Nanobody design against large ribosomal subunit protein bL21 from Agathobacter rectalis

Target sequence: MYAIIATGGKQYKVSEGDIITIEKLGVEAGEKVTFDQVLVVGGDDLKVGDPTVAGATVEASVVKEGRAKKVIVYKYKRKTGYHKKNGHRQAFTQVKIEKING

Starting nanobody: QVQLVESGGGLVQAGGSLRLSCAASGRTFSISMMGWFRQAPGKEREFVAAINGSGGDTYYADSVKGRFTISRDNAKNTVYLQMNSLKPEDTAVYYCAAADASYSGKPTEYFFQYWGQGTQVTVSS

A model of the two together, with the target as the first chain:
């Protein structure tokens, strides 16, 4: 059995036991998150939402949060060094899919 | 999108009560957790209370626990904050917030994608 969930403006196809990386939620490792935006529940029977499957949820636990690794920064030794760029790294949450309630 | 509109703020004497409301409109099927944050002048915005979409579990900041009660009416897509035994320290702009997932614990502001414009609560001595 699988589900398609929507969170953070993106969609994810998930099965129980999957580990996925999503937009940062500001949560601690070991905490539980429930996704209520379930667009599809698939397996033996197919349920397609309008726009969500009523009563369907996906329970997950937080593995970790972090930021994408920043790539190399050369800057203040240049003669043109007045111009500098703020390093921006994508923040993320990694979760393990514990249960699909279809 | 989702729009959140707060109401119910105002001036109240210490020891008094006030009830805030926040009505959601738009794509409300995307809302799971709803909550309240507040910001006093010169301070960082802080968590007040939240209520999960599934199961209806509630979470409170320690400073308001026992005095404030969060509840929701899913048929109206509305969350409420009943504030009792108000203190001058509760003076702040109160913001309604909503998220597309539910969290078991006290959420940070990063958890919420949708925010209201705020309603002023002033508690006089």
């Amino acid at each position: 059995m699988y589900a398609i969930i929507a969170t953070g403006g993106k969609q994810y196809k998930v099965s129980e036991g999957d580990i996925i990386t999503i937009e940062k939620l500001g949560v601690e490792a070991g905490e539980k998150v429930t996704f209520d935006q379930v667009l599809v529940v698939g397996g033996d029977d197919l349920k397609v939402g309008d726009p969500t499957v009523a009563g369907a949820t996906v329970e997950a636990s937080v593995v970790k949060e972090g930021r994408a690794k920043k790539v190399i920064v050369y800057k203040y030794k240049r003669k043109t060094g007045y111009h500098k760029k703020n390093g921006h790294r994508q923040a993320f949450t990694q979760v393990k899919i514990e249960k699909i309630n279809g | 999108q989702v729009q959140l509109v707060e109401s119910g703020g105002g001036l109240v004497q210490a020891g008094g009560s006030l009830r805030l409301s926040c009505a959601a409109s738009g794509r409300t099927f995307s809302i799971s957790m709803m909550g309240w944050f507040r910001q006093a002048p010169g301070k960082e915005r802080e968590f007040v209370a939240a209520i999960n979409g599934s199961g209806g579990d509630t979470y409170y900041a320690d400073s308001v626990k026992g005095r404030f009660t969060i509840s929701r009416d899913n048929a109206k897509n509305t969350v409420y904050l009943q504030m009792n035994s108000l203190k001058p320290e509760d003076t702040a702009v109160y913001y309604c917030a909503a998220a597309d997932a539910s969290y078991s614990g006290k959420p940070t502001e990063y958890f919420f994608q949708y925010w209201g414009q705020g309603t002023q609560v002033t508690v006089s001595s």

All structures and outcomes here were computed rather than measured, with effects on binding inferred by scoring the interfaces of modelled complexes.

1. The first round tested S30V in the nanobody's CDR1 (numbered sequentially along the chain), where the serine only grazed target Q37. The mutation was predicted to be harmless but brought no gain, so the starting design remained the running best. V30 hydrogen-bonded to Q37 through its backbone, a contact that probably asked little of the side chain.

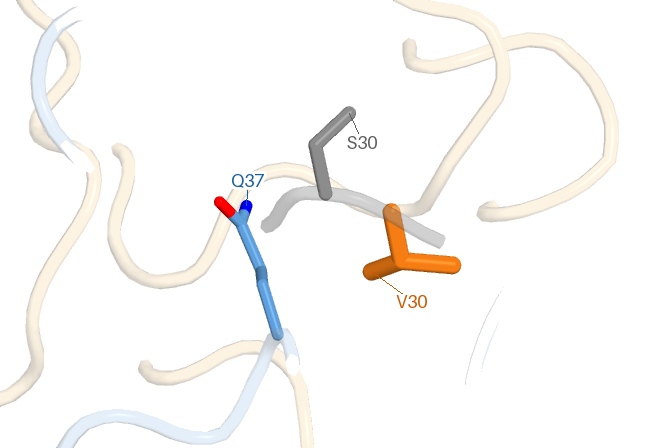
S30V beside target Q37, with the old side chain in gray, the new one in orange and the target in blue. Dashes in these pictures mark polar contacts in a single prediction; a bond that most other predictions lack is treated as absent in the text.

2. S102Y/Y103H changed CDR3, where S102 made a backbone-to-backbone hydrogen bond with target T34, and Y103 lay against target V27 and E31 and hydrogen-bonded to the latter. The pair scored below the running best and was dropped. The variant could not be placed reliably on the target. A bulky ring at 102 may have disturbed the backbone pairing, but neither mutation was tested alone.

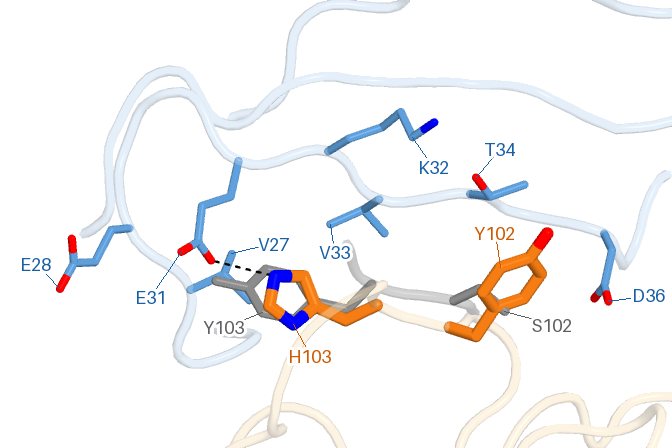
S102Y/Y103H with target V27, E28, E31 to T34 and D36.

3. S32N replaced a CDR1 serine that rested against target D36 and hydrogen-bonded to it. The variant was predicted to bind more weakly and was not kept. Its pose was too uncertain to read contacts from. Asparagine can also donate hydrogen bonds, so the difficulty may have been its greater size or different geometry.

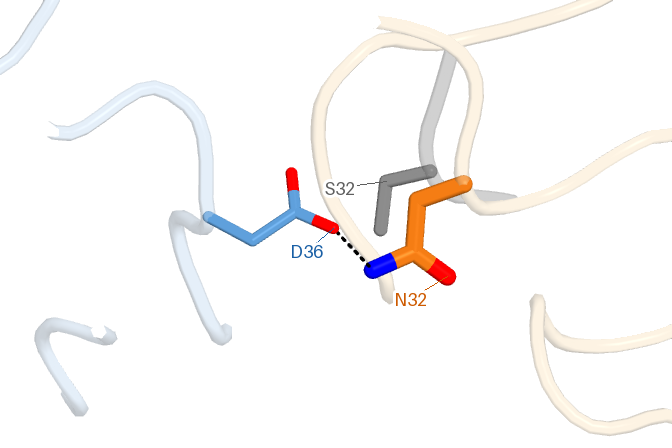
S32N beside target D36.

4. F29Y/Y103N altered the CDR1 ring lying on target P51 and T52, along with the CDR3 tyrosine at target V27 and E31. It scored about level with the running best, which stayed unchanged. Y29 now met target A6, and N103 only brushed target K32. Nanobody S30 gained contact with target A6 and T7, and nanobody G53 a backbone hydrogen bond to target D36, while hydrogen bonds to target T7 and L25 disappeared. Gains and losses in this shifted arrangement may have cancelled.

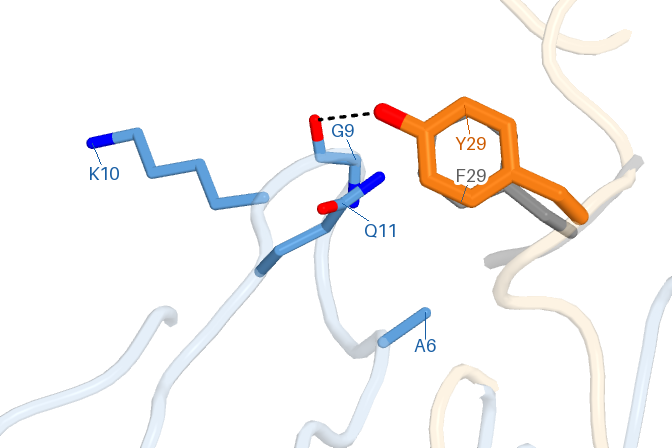
F29Y near target A6, G9, K10 and Q11, with the old nanobody laid onto the new pose.

5. S102N/T108Q changed two CDR3 residues: S102, paired with the backbone of target T34, and T108, which skimmed target L25 and G26. Predicted to bind more tightly, this design became the running best. N102 kept the pairing, packed against T34, and added hydrogen bonds to the T34 backbone and target D36. Q108 made no lasting contact, so the longer reach of the amide at 102 was the likelier cause, though it was not isolated. Elsewhere, nanobody S30 settled against target A6 to G8, while nanobody D100 and F111 lost hydrogen bonds to target T7 and L25, respectively.

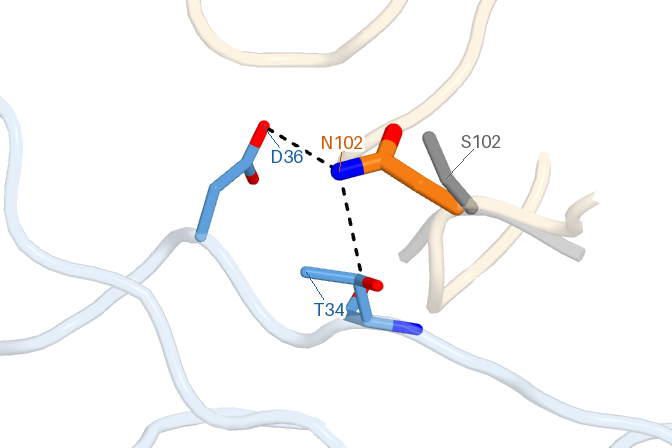
S102N with target T34 and D36.

6. S30Y/S54D/D100E involved all three CDRs. S30 had packed against target A6 and T7 and hydrogen-bonded to the backbone of target G8 and G9. S54 had a backbone hydrogen bond to target D36, and D100 had one to T7 while touching G8. The combination was computed to be strongly unfavorable and was discarded. No dependable pose emerged, leaving several possible causes: crowding at 30, repulsion between the new D54 and target D36, or an overlong side chain at 100.

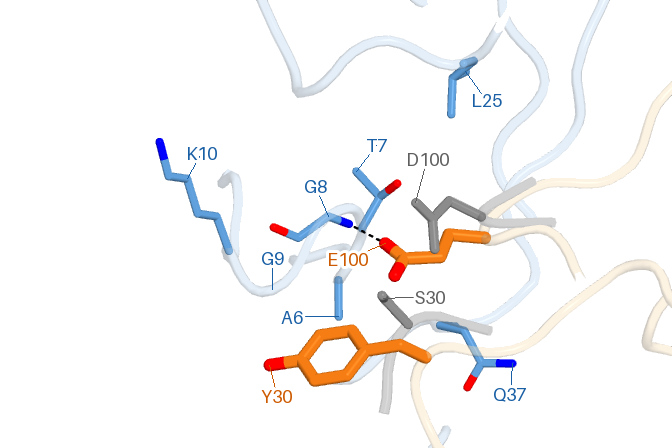
S30Y/D100E with target A6 to K10, L25 and Q37.

7. F29Y/Y110F added a hydroxyl to F29, by then only lightly touching target A6 and Q37, and removed one from CDR3 Y110, which lay on target G26. The result was inferior by the score and was set aside. Y29 reached target P51 and T52 and made a backbone hydrogen bond to Q37, while F110 moved to target K24. Nanobody D100 regained its bond to target T7, but S30 in CDR1 lost its contacts with target A6 to G8, which may have outweighed the gains.

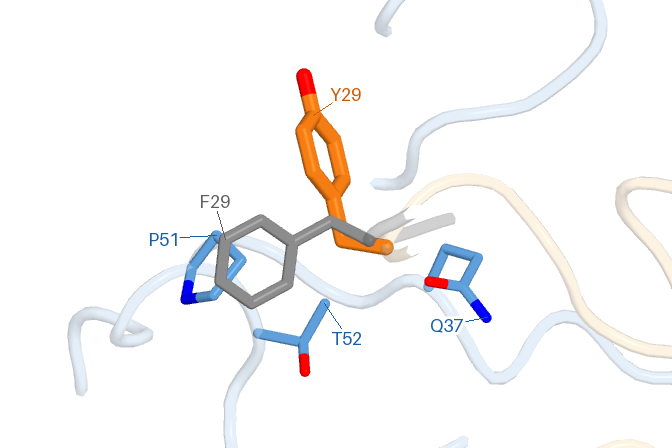
F29Y near target Q37, P51 and T52, with the old nanobody laid onto the new pose.

8. S30F/Y103F replaced the serine nestled against target A6 to G9 and the tyrosine resting on target V27. This pair was predicted to be harmful and was not carried forward. F103 covered target V27 and E31, F30 touched A6 and G9, and nanobody F29 picked up target L39 and T52. Phenylalanine cannot supply serine's hydrogen bonds to the target backbone, a plausible cost that could not be separated from the change at 103.

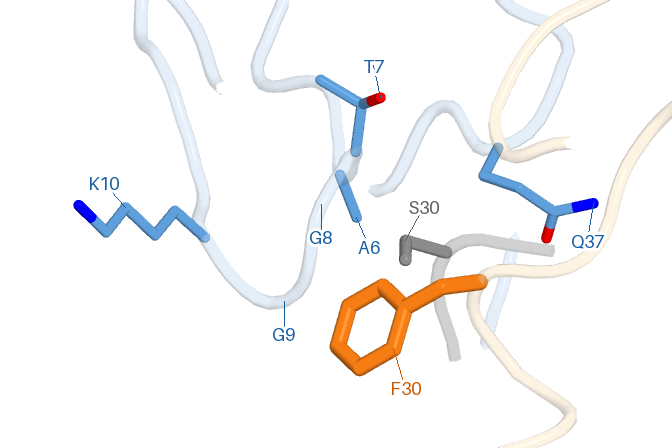
S30F with target A6 to K10 and Q37.

9. Y110L/F111L exchanged adjacent CDR3 aromatics, which lay on target G26 and V27 respectively, for leucines. The variant scored far below the running best and was rejected. Its placement on the target was uncertain, so contacts offered no explanation. Removing both rings may have left too little surface to seat against this target loop.

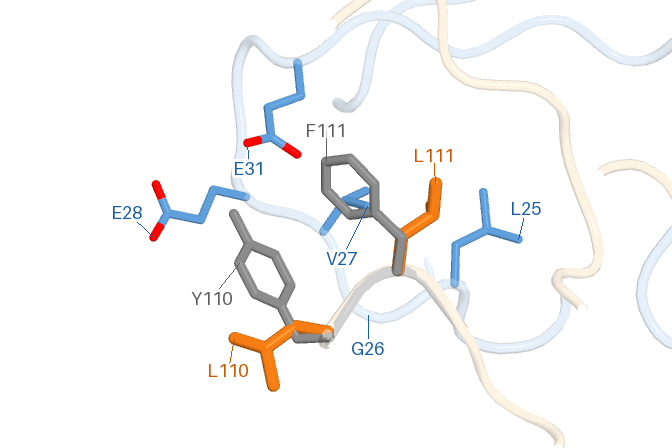
Y110L/F111L near target L25 to E28 and E31, with the variant laid onto the earlier design's pose.

10. Y110S alone replaced the tyrosine lying on target G26. The mutation was predicted to be helpful and joined the running best. S110 hydrogen-bonded to the G26 backbone. Glycine leaves its main chain accessible, so a short polar neighbor may have suited it better than a large ring, through the new bond or simply through reduced bulk.

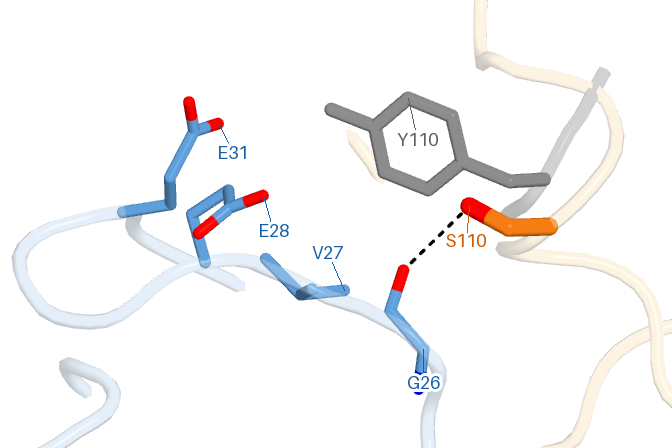
Y110S with target G26, V27, E28 and E31.

11. A101V/Y103L/Q108T changed three CDR3 positions. A101 had touched target L25 and F35, Y103 had lain on target V27 and E31 with a hydrogen bond to E31, and Q108 had no stable partner. The design was predicted to bind much more tightly and became the running best. V101 reached target V33 as well as L25 and F35, L103 kept the packing without the hydrogen bond, and the restored T108 just grazed target G26. CDR1 traded contacts at target A6 and T7 for ones at D36 and Q37, and nanobody D100 recovered its hydrogen bond to T7. Better filling of the hydrophobic patch by valine was a likely contributor, though no single mutation could be credited.

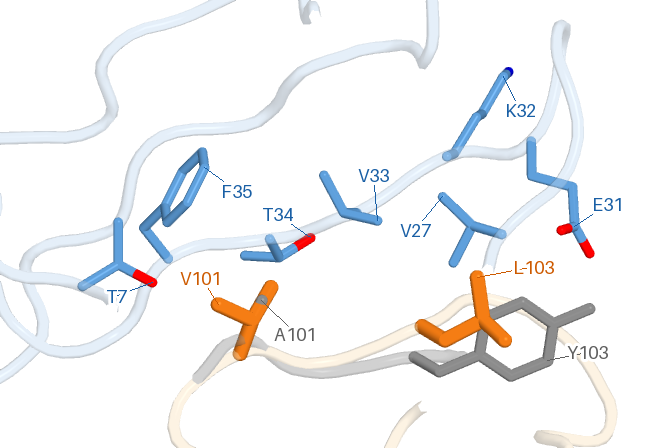
A101V/Y103L with target T7, V27 and E31 to F35.

12. F111M replaced the CDR3 ring that spanned target L25 and V27. It was computed to be highly unfavorable, and phenylalanine stayed. M111 made a backbone-to-backbone hydrogen bond with target G26 but lost the packing. New hydrogen bonds formed elsewhere to target Q37 and G26, while nanobody S32, D100 and N102 lost contacts with target D36, T7 and T34, respectively. The flexible chain apparently could not hold the interface in position as the broad, rigid ring had.

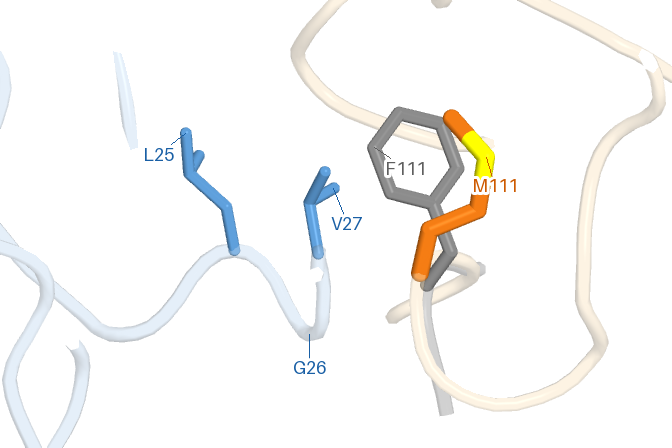
F111M with target L25, G26 and V27.

13. F29I/S110D changed the ring on target P51 and a serine that now only brushed target L25 and G26. Predicted binding was essentially unchanged, and the running best stood. I29 touched target P51 and T52, while D110 stayed as peripheral as the serine. This suggested that position 29 did not need an aromatic ring and that 110 could tolerate a small charged residue.

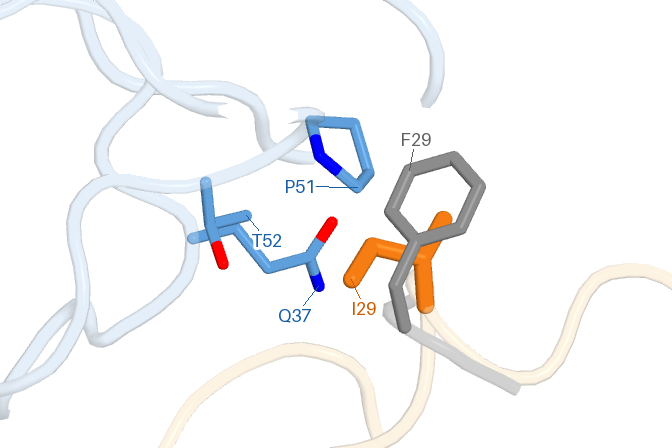
F29I with target Q37, P51 and T52.

14. F29Y/F111L altered two phenylalanines, the first on target P51 and the second across target L25 and V27. Far inferior by the score, the pair was dropped. Y29 still met P51, whereas L111 packed and paired backbones with L25 but no longer reached V27. Nanobody V101 and N102 also lost their packing on target V33 and T34, suggesting that a smaller residue at 111 loosened other parts of CDR3.

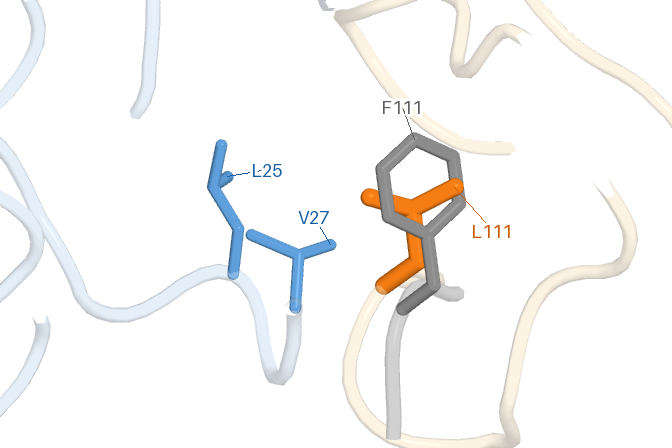
F111L with target L25 and V27.

15. F29I/S30K/L103E replaced F29 on target P51, S30 with its backbone hydrogen bond to target Q37, and L103 on target V27 and E31. The variant was predicted to bind much more weakly and was not kept. I29 touched Q37 and P51, and K30 formed a salt bridge with target D36. However, E103, while still on V27, brought its negative charge close to E31, and nanobody S32, D100 and F111 lost packing on target D36, T7 and L25. Charge repulsion was a likely cause, although it was not tested separately.

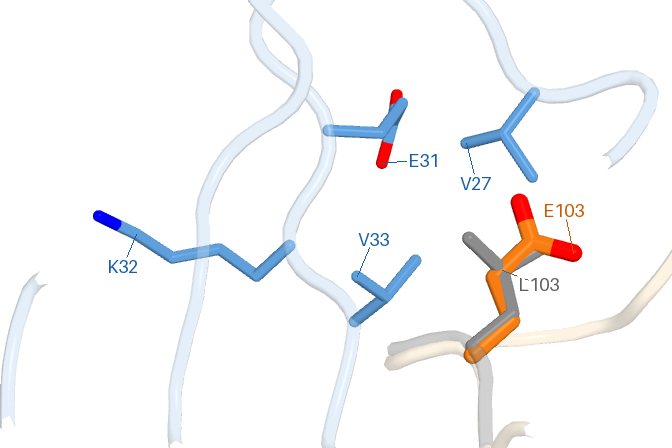
L103E with target V27, E31, K32 and V33.

16. F111L on its own replaced the ring bridging target L25 and V27. It scored below the running best, which was retained. L111 touched only L25, and nanobody N102 again lost its packing on target T34, so leucine seemed too small to cover the patch. The drop was less severe than in round 14, hinting that F29Y had added to the cost there.

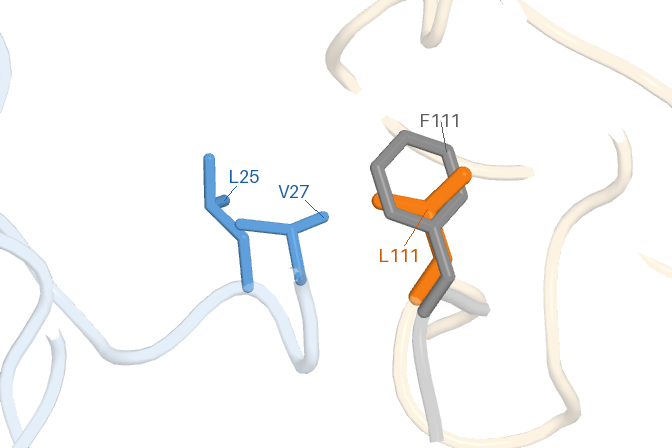
F111L beside target L25 and V27.

17. F29W/S30Q/V101I enlarged three residues: F29 on target P51, S30 with its backbone bonded to target Q37, and V101 among target L25, V33 and F35. The set was computed to be neutral and was not adopted. W29 and I101 kept the same partners, and Q30 added packing against Q37. The extra bulk reached no new target residue, which may explain why it brought no gain.

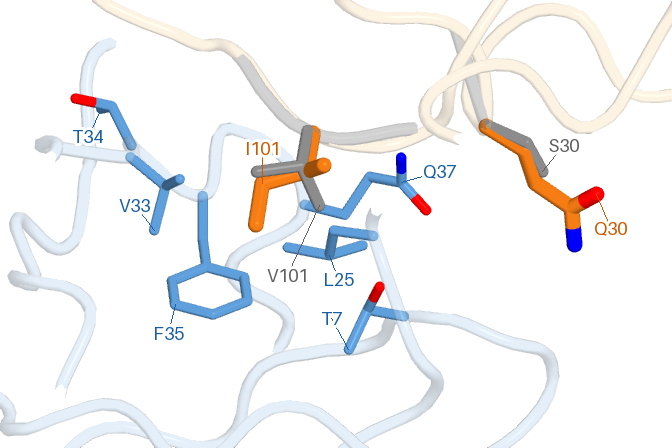
S30Q/V101I with target T7, L25, V33 to F35 and Q37.

The best design overall came from round 11. It carried A101V/S102N/Y103L/Y110S, with position 108 back at threonine, scored far above the starting nanobody, and had a confidently predicted interface.

Final nanobody: QVQLVESGGGLVQAGGSLRLSCAASGRTFSISMMGWFRQAPGKEREFVAAINGSGGDTYYADSVKGRFTISRDNAKNTVYLQMNSLKPEDTAVYYCAAADVNLSGKPTESFFQYWGQGTQVTVSS

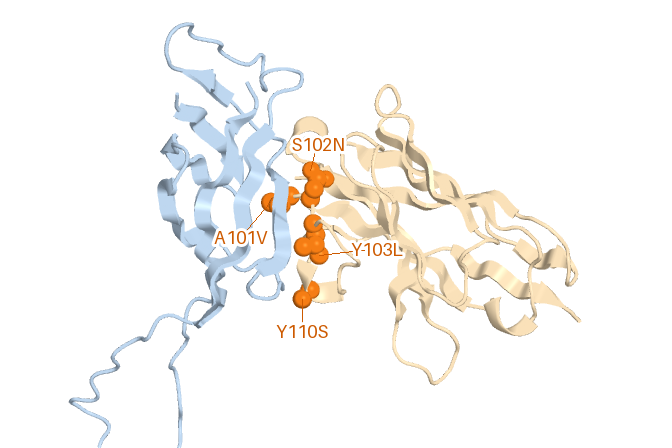
The final complex, with the target in pale blue, the nanobody in pale orange and the side chains that differ from the start as orange spheres.

The predictions favored a CDR3 that paired its backbone at 102 and 104 with target T34 and K32 while covering the neighboring hydrophobic surface. That meant valine or isoleucine at nanobody 101 against target L25, V33 and F35, leucine at 103 against target V27 and E31, and phenylalanine at 111 across target L25 and V27. Of these, only the preference at 111 rested on single mutations.

Around that core, the models favored short polar side chains on the nanobody: asparagine at 102 for target T34 and D36, serine at 32 for D36, aspartate at 100 for target T7 and G8, and serine or aspartate at 110 near target G26. Nanobody 29 accepted several hydrophobic residues against target P51, and 30 tolerated valine or glutamine.

The clearest things to avoid were leucine or methionine at 111 and asparagine at 32. An acid at 103 beside target E31 and aromatics at 30 also appeared unfavorable, though only in combinations. Added hydrogen bonds or a salt bridge did not rescue predicted binding in variants that lost hydrophobic packing at 111.